Binder design against phosphoglycerate mutase

The target is phosphoglycerate mutase from Cytophagales.

Target sequence: MIKKLYVIRHGETAYNHNGIVQGRKIDADLNEKGREQADSFYNKYKAFDFDVCFTSTLKRTHQTVDGFLKDGLQWYQFSGLDEMNYGEFEGKQAGNGEEGSAVELMNKWNDGFLNLKPEGGEGPYDVMKRQQEAFSDILGMNFNNALVCMHSRAIRIMLCWMQDLNMIEMKNLGSVNTGLSIISYDPKAEKYTLEEFNNTDHL

Starting minibinder: MPGKLTPVEQKDLATARLKAAKAAIREGFDQFLEERKGDYTEEEAEEIRQRFYHALSKVFIDLQVAALYAIDDIAQR

A model of the two together, with the target as the first chain:
């Protein structure tokens, strides 16, 4: 039976608005625009037949899908879906690519230095590993249509390994807050197919 | 020496070989369950299959990540 994952990036937070690195160690709330984005998504999709909801353990993902949770949609949290731990960069301006900045590290990843990671944090392969473990458990569960709320870097990494792309392709896989991507999974073939990327029709 | 693969190509090939090995191991275990299908109810056989597949997937995730790190580390020396 084909399973479908309806994956959205959480709504805006003050960290997103201000260009501050927001990873696994920061458990910020949605800002007012983020709550409006969540409401817009809920209003468009509230009648859709989701069977289950999966989120990270970070409250910005919970808040984004809160309308569905209040309607009684069955909900599970997976730490494997958390944002990357940006270590030393957590809570700092992302910068403009200067030496020692988070953007410089991101540029290094785009150039193929995918084993690099921030001090006290994770690299792309570390995130991929915990995501693959989480989806092994998720896809063993009984559902047809799952609502999944995750994070920006996490979604980029997930879309790479799900499509068998080299991880450097994550540079092309950015989504906006509450942007919707739809992935189908064929359990017999063990194959993911990206059906829709970064859809914003609800905004 | 001709034809050295790039690190990107090396990682893609390593991943492809590991996926093929995973498929072969699954097939071998499926053959065991078919050969011994009289030993188990269908429910029991399916539970054994799913527990094995789950364990196999965890091992291959670890192997893939180890290979990717090793290839990149060598390429950057």
């Amino acid at each position: 039976m084909i399973k479908k994952l309806y994956v959205i990036r959480h709504g805006e937070t003050a960290y997103n608005h201000n260009g501050i690195v927001q990873g696994r160690k920061i458990d910020a709330d949605l800002n007012e625009k983020g709550r409006e984005q969540a409401d817009s998504f809920y209003n468009k999709y509230k009648a859709f037949d989701f069977d289950v909801c999966f989120t990270s353990t970070l409250k910005r993902t919970h808040q984004t899908v809160d309308g569905f949770l209040k309607d009684g949609l069955q909900w599970y949290q997976f730490s494997g879906l958390d944002e990357m731990n940006y270590g030393e960069f957590e809570g700092k301006q992302a910068g403009n690519g200067e030496e020692g900045s988070a953007v410089e590290l991101m540029n290094k990843w785009n150039d193929g230095f995918l084993n690099l990671k921030p001090e006290g944090g994770e690299g792309p392969y570390d995130v991929m590993k915990r995501q693959q473990e989480a989806f092994s458990d998720i896809l063993g569960m009984n559902f047809n249509n799952a609502l999944v709320c995750m994070h920006s870097r996490a979604i980029r990494i997930m879309l790479c390994w799900m499509q068998d792309l080299n991880m450097i392709e994550m540079k092309n896989l950015g989504s906006v807050n509450t942007g919707l991507s739809i992935i189908s999974y064929d359990p017999k073939a063990e194959k993911y197919t990206l059906e829709e990327f970064n859809n914003t029709d609800h905004l | 020496m001709p034809g050295k693969l790039t690190p990107v190509e090396q990682k893609d090939l390593a991943t492809a070989r590991l996926k093929a090995a995973k498929a072969a191991i699954r097939e071998g275990f499926d053959q065991f369950l078919e050969e011994r299908k009289g030993d188990y109810t269908e429910e029991e056989a399916e539970e054994i299959r799913q527990r094995f597949y789950h364990a196999l997937s965890k091992v291959f995730i670890d192997l893939q990540v180890a290979a990717l790190y090793a290839i990149d580390d060598i390429a950057q020396r």

All structures and outcomes here are computed rather than measured, so every statement about binding is a prediction.

The first step mutates the binder's second helix: D to Y at position 62, V to M at 65 and Y to W at 69. It scores far below the starting design, which stays the parent, and cannot be placed reliably on the target. In the parent, D62 forms a salt bridge with target K129, V65 rests against that lysine, and Y69 lies on target N115 and Y125 while hydrogen-bonding to D126. Losing a charge and a hydroxyl while enlarging all three side chains probably disrupts this fit.

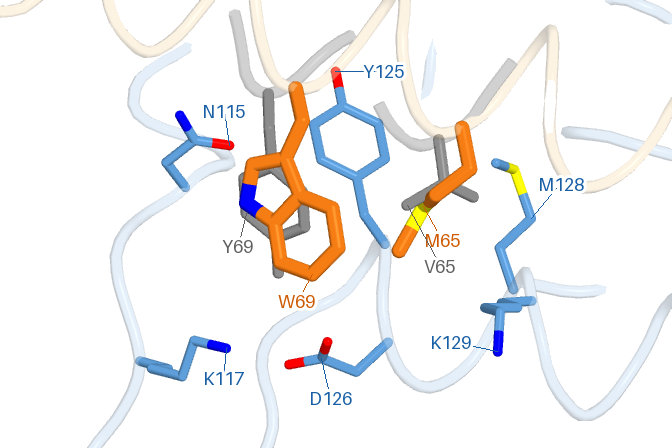
Y to W at 69 and V to M at 65 near target N115, Y125, D126 and K129, with old side chains gray, new ones orange and target residues blue. Only one of the repeated predictions is pictured each time, with dashes for its possible hydrogen bonds; the text follows the consensus of the predictions, so the two can differ.

Step two, V to T at position 8 with L to M at 68, scores below the parent and leaves the binding mode uncertain. V8, on the first helix, only grazes target N166, whereas L68 sits against the ring of target Y125. Flexible methionine may cover that ring less well than leucine, though the two mutations are not separated.

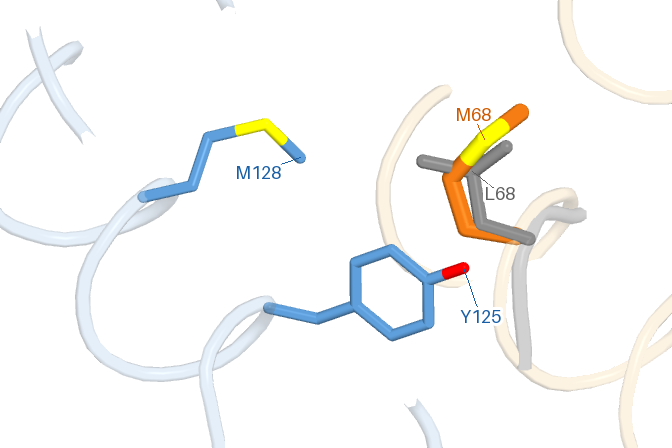
L to M at 68, with target Y125 and M128.

Step three pairs V to E at position 8 with R to Q at 77, and scores level with the parent, which is kept. The longer E8 reaches target N166 more fully than valine does, without evident benefit. Position 77, at the binder's tail, has no lasting target contact with either residue.

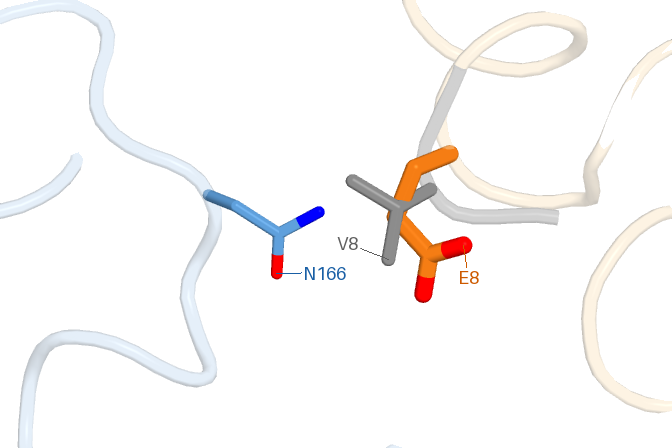
V to E at 8, with target N166.

Step four combines V to E at position 8, S to T at 57 and Q to N at 76. It scores above the parent, and all three mutations carry forward. E8 again lies against target N166, T57 skims target S136 as serine did, and the shorter N76 keeps both the contact with target F113 and the hydrogen bond to N115. The contacts do not explain the gain, since the only clear difference, at E8, also appears in the neutral third step.

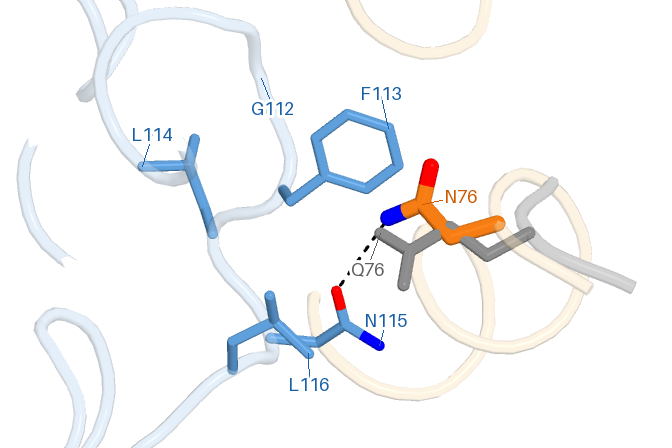
Q to N at 76, with target F113, L114 and N115.

In step five, E to K at position 8 and D to E at 72 are predicted to destabilize the complex greatly. K8 still meets target N166. D72, however, lies against target N115 and Y125 and hydrogen-bonds to the tyrosine, while the longer E72 leaves Y125 for N115 and L114, bonding to the L114 backbone. Binder Y69 gains a bond to the backbone of target D126. Aspartate's shorter reach seems to suit Y125, although the charge reversal at 8 may also contribute.

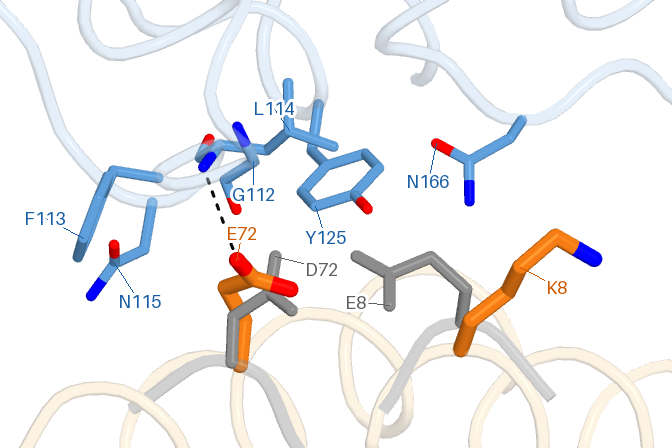
D to E at 72 and E to K at 8, with target L114, N115, Y125 and N166.

Step six brings E to N at position 8, L to K at 68 and D to H at 72. The variant falls far below the parent, with no dependable docked arrangement. Besides shortening the residue beside target N166, it replaces two partners of target Y125. A charged lysine where leucine covered the ring, and a bulky histidine where a carboxylate met the hydroxyl, are plausible causes.

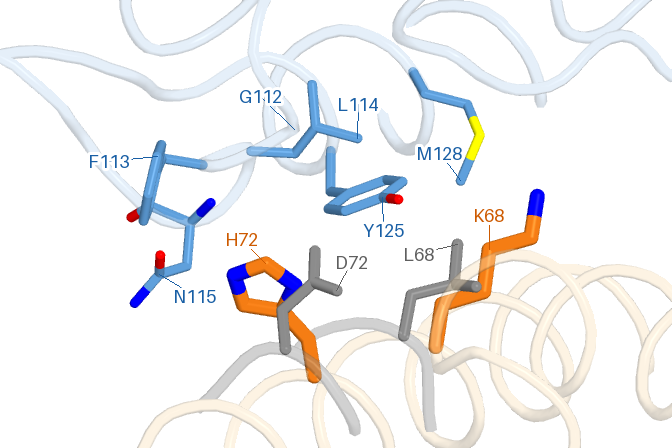
D to H at 72 and L to K at 68, with target N115, Y125 and M128.

Step seven makes Q to A at position 31, F to Y at 60 and D to E at 62. The score is essentially unchanged, and none is retained. Positions 31 and 60 have no persistent hold on the target before or after. E62 keeps the salt bridge to target K129 and remains close to the like charge of E133, so the electrostatics are much as before.

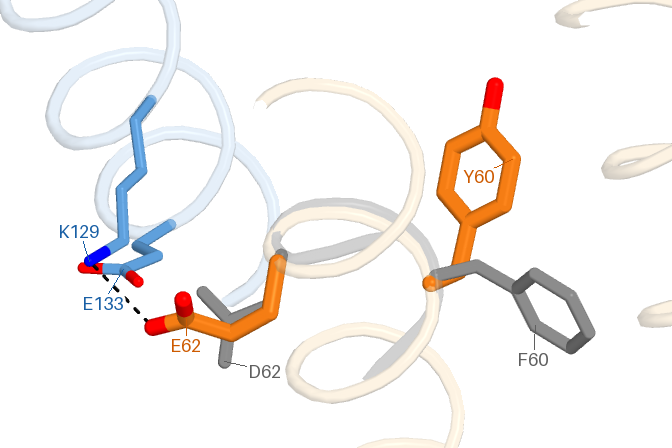
D to E at 62 and F to Y at 60, with target K129 and E133.

With K to N at position 22 and I to E at 61, step eight scores far below the parent, and its placement is unresolved. K22 has no stable target contact in this parent, but I61 nestles against target K129, Q132 and E133. Glutamate there would put a negative charge near target E133 and the binder's own D62, a likely source of repulsion.

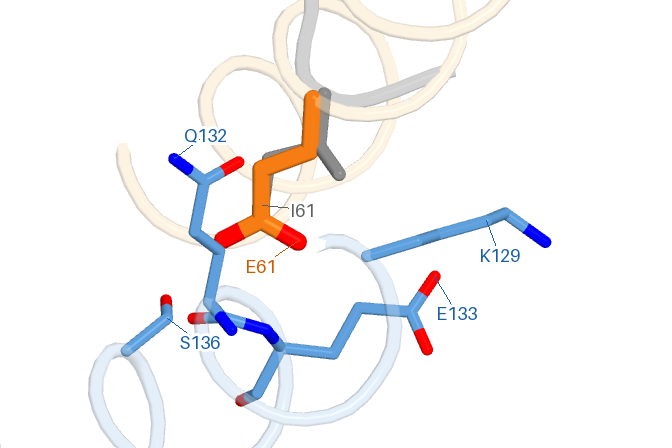
I to E at 61, laid onto the parent's pose, with target K129, Q132, E133 and S136.

Step nine introduces I to L at position 61, Y to H at 69 and D to G at 72. Heavy destabilization is predicted, and the model finds no trustworthy binding mode. Leucine reshapes the side chain facing target K129, Q132 and E133. Histidine lacks the reach of Y69 toward target D126, and glycine removes the side chain that bonded to target Y125 while tending to weaken a helix. Any of these could account for the drop.

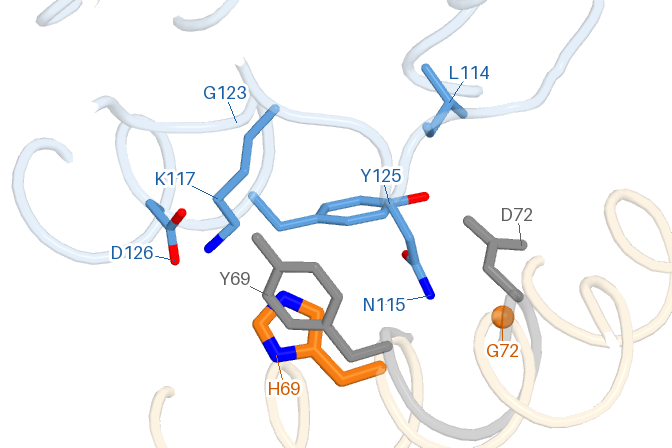
Y to H at 69 and D to G at 72, with target N115, Y125 and D126.

Step ten, F to Y at position 60 with I to A at 61, scores far above the parent, and both mutations carry forward. Y60 now brushes target Q132, while A61 keeps contact with target K129 and Q132 but no longer meets E133. On the first helix, D12 gains a hydrogen bond to target N166, and R26 bonds to the backbone of target P187 and settles against E190. A smaller residue at 61 may let both helices seat more closely. Y60 was part of the neutral seventh step, which points toward alanine, but A61 is never tested alone.

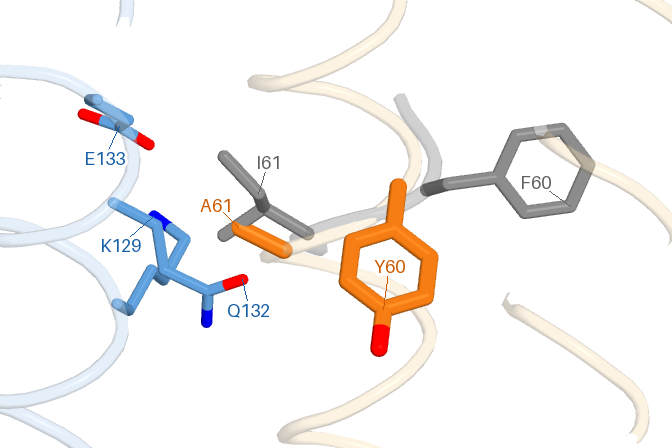
I to A at 61 and F to Y at 60, with target K129, Q132 and E133.

Step eleven takes E to T at position 8, D to P at 12 and K to R at 58, and lands far below the new parent. T8 hydrogen-bonds to target N166 through its backbone, but P12 loses the bond that D12 made there and hardly reaches that residue. R58 meets target E133 as lysine did. Binder R26 also loses its bond to target P187, consistent with proline distorting the first helix.

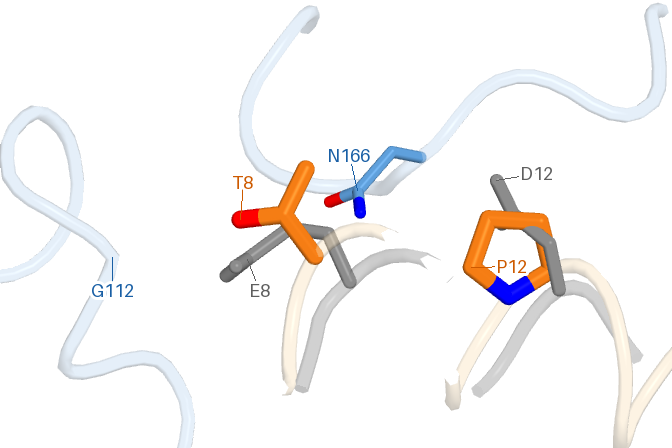
E to T at 8 and D to P at 12, with target G112 and N166.

In step twelve, Y to H at position 60 and D to E at 62 score below the parent. H60 gives up tyrosine's light touch on target Q132. E62 preserves the packing and salt bridge with target K129, but binder A61 slips away from that lysine. Because E62 was tolerated in step seven, histidine is the likelier cause, though the parent has since changed.

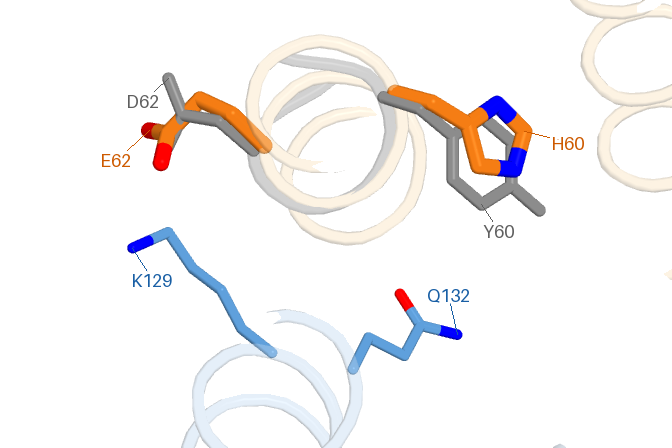
D to E at 62 and Y to H at 60, with target K129 and Q132.

Step thirteen changes K to D at position 19, R to K at 26 and N to R at 76. It is predicted to destabilize the complex severely, leaving no convincing position for the binder. K19 forms a salt bridge with target D164, which aspartate would be expected to repel. Lysine at 26 keeps the charge facing target E190 but may not reach the P187 backbone, and arginine at 76 may crowd target F113 and N115.

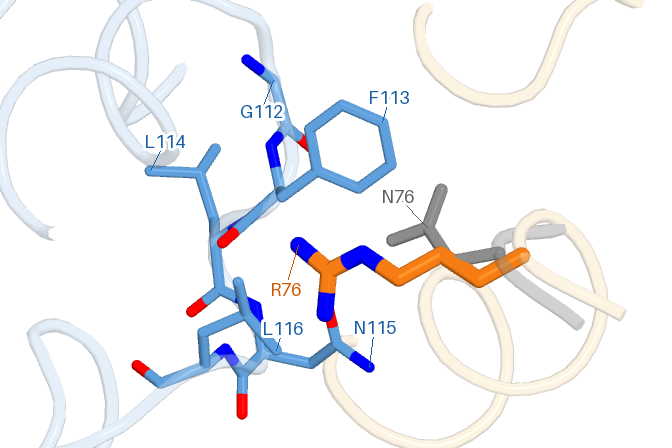
N to R at 76, laid onto the parent's pose, with target F113, L114 and N115.

Step fourteen, Y to I at position 53 with A to Y at 61, also scores far below the parent. Position 53 trades a faint contact with target S136 for one with E190. Y61 meets target Q132 but loses K129, and the contacts that binder D12 and R26 gained in step ten disappear. This reversal supports the inference that bulk at 61 holds the binder away from the target.

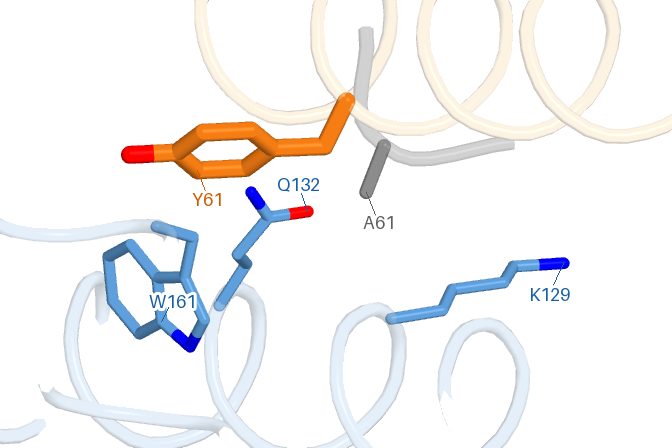
A to Y at 61, with target K129, Q132 and W161.

Step fifteen places R to W at position 26 and V to W at 65. It scores on a par with the parent, which stays. W26 forfeits the salt bridge to target E190 and the bond to P187, keeping only a glancing contact with E190. W65 retains valine's contacts with target Y125 and K129 and adds a hydrogen bond to D126, while binder Y53 moves against target E190. Gains and losses may cancel, or neither mutation may matter much.

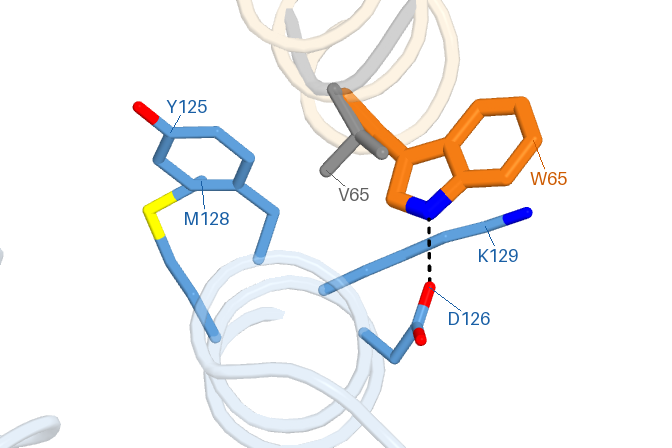
V to W at 65, with target Y125, D126, M128 and K129.

The best design is the one from step ten, which scores far above the start and has a confidently predicted interface. It carries V to E at 8, S to T at 57, F to Y at 60, I to A at 61 and Q to N at 76.

Final sequence: MPGKLTPEEQKDLATARLKAAKAAIREGFDQFLEERKGDYTEEEAEEIRQRFYHALTKVYADLQVAALYAIDDIANR

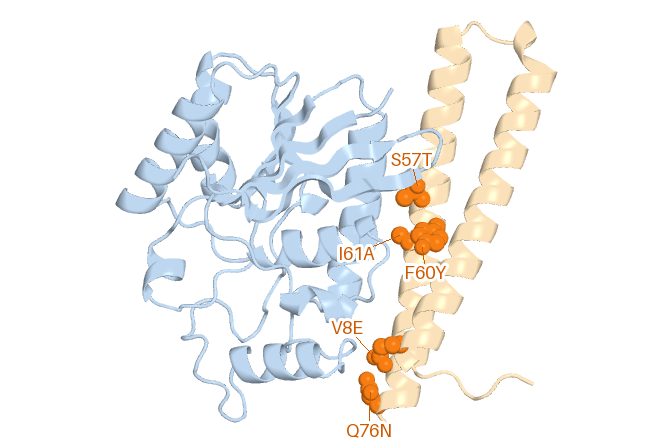
The final complex, with the target pale blue, the binder pale orange and side chains that differ from the start as orange spheres.

The predictions favor a second helix fitted closely along target Y125 to D137, though each preference is inferred from combined mutations. The binder does best with small A61 beside Y60, an acid at 62 for target K129, and a hydrophobic residue at 65, where tryptophan appears tolerated. L68, Y69 and short, acidic D72 surround target Y125, with Y69 also bonding to D126. Polar D73 and N76 bond to target N115, H54 to target S136 and D137, and Q64 to target Q132.

On the first helix, the modelled interface uses E8 and D12 at target N166, K11 at target Y125, and positive charges at 19 for target D164 and at 22 and 26 for target E190, although R26 can be lost alongside W65 without a net cost. The predictions argue against bulk or negative charge at 61, proline at 12, an acid at 19, and disturbing the residues at 68, 69 and 72.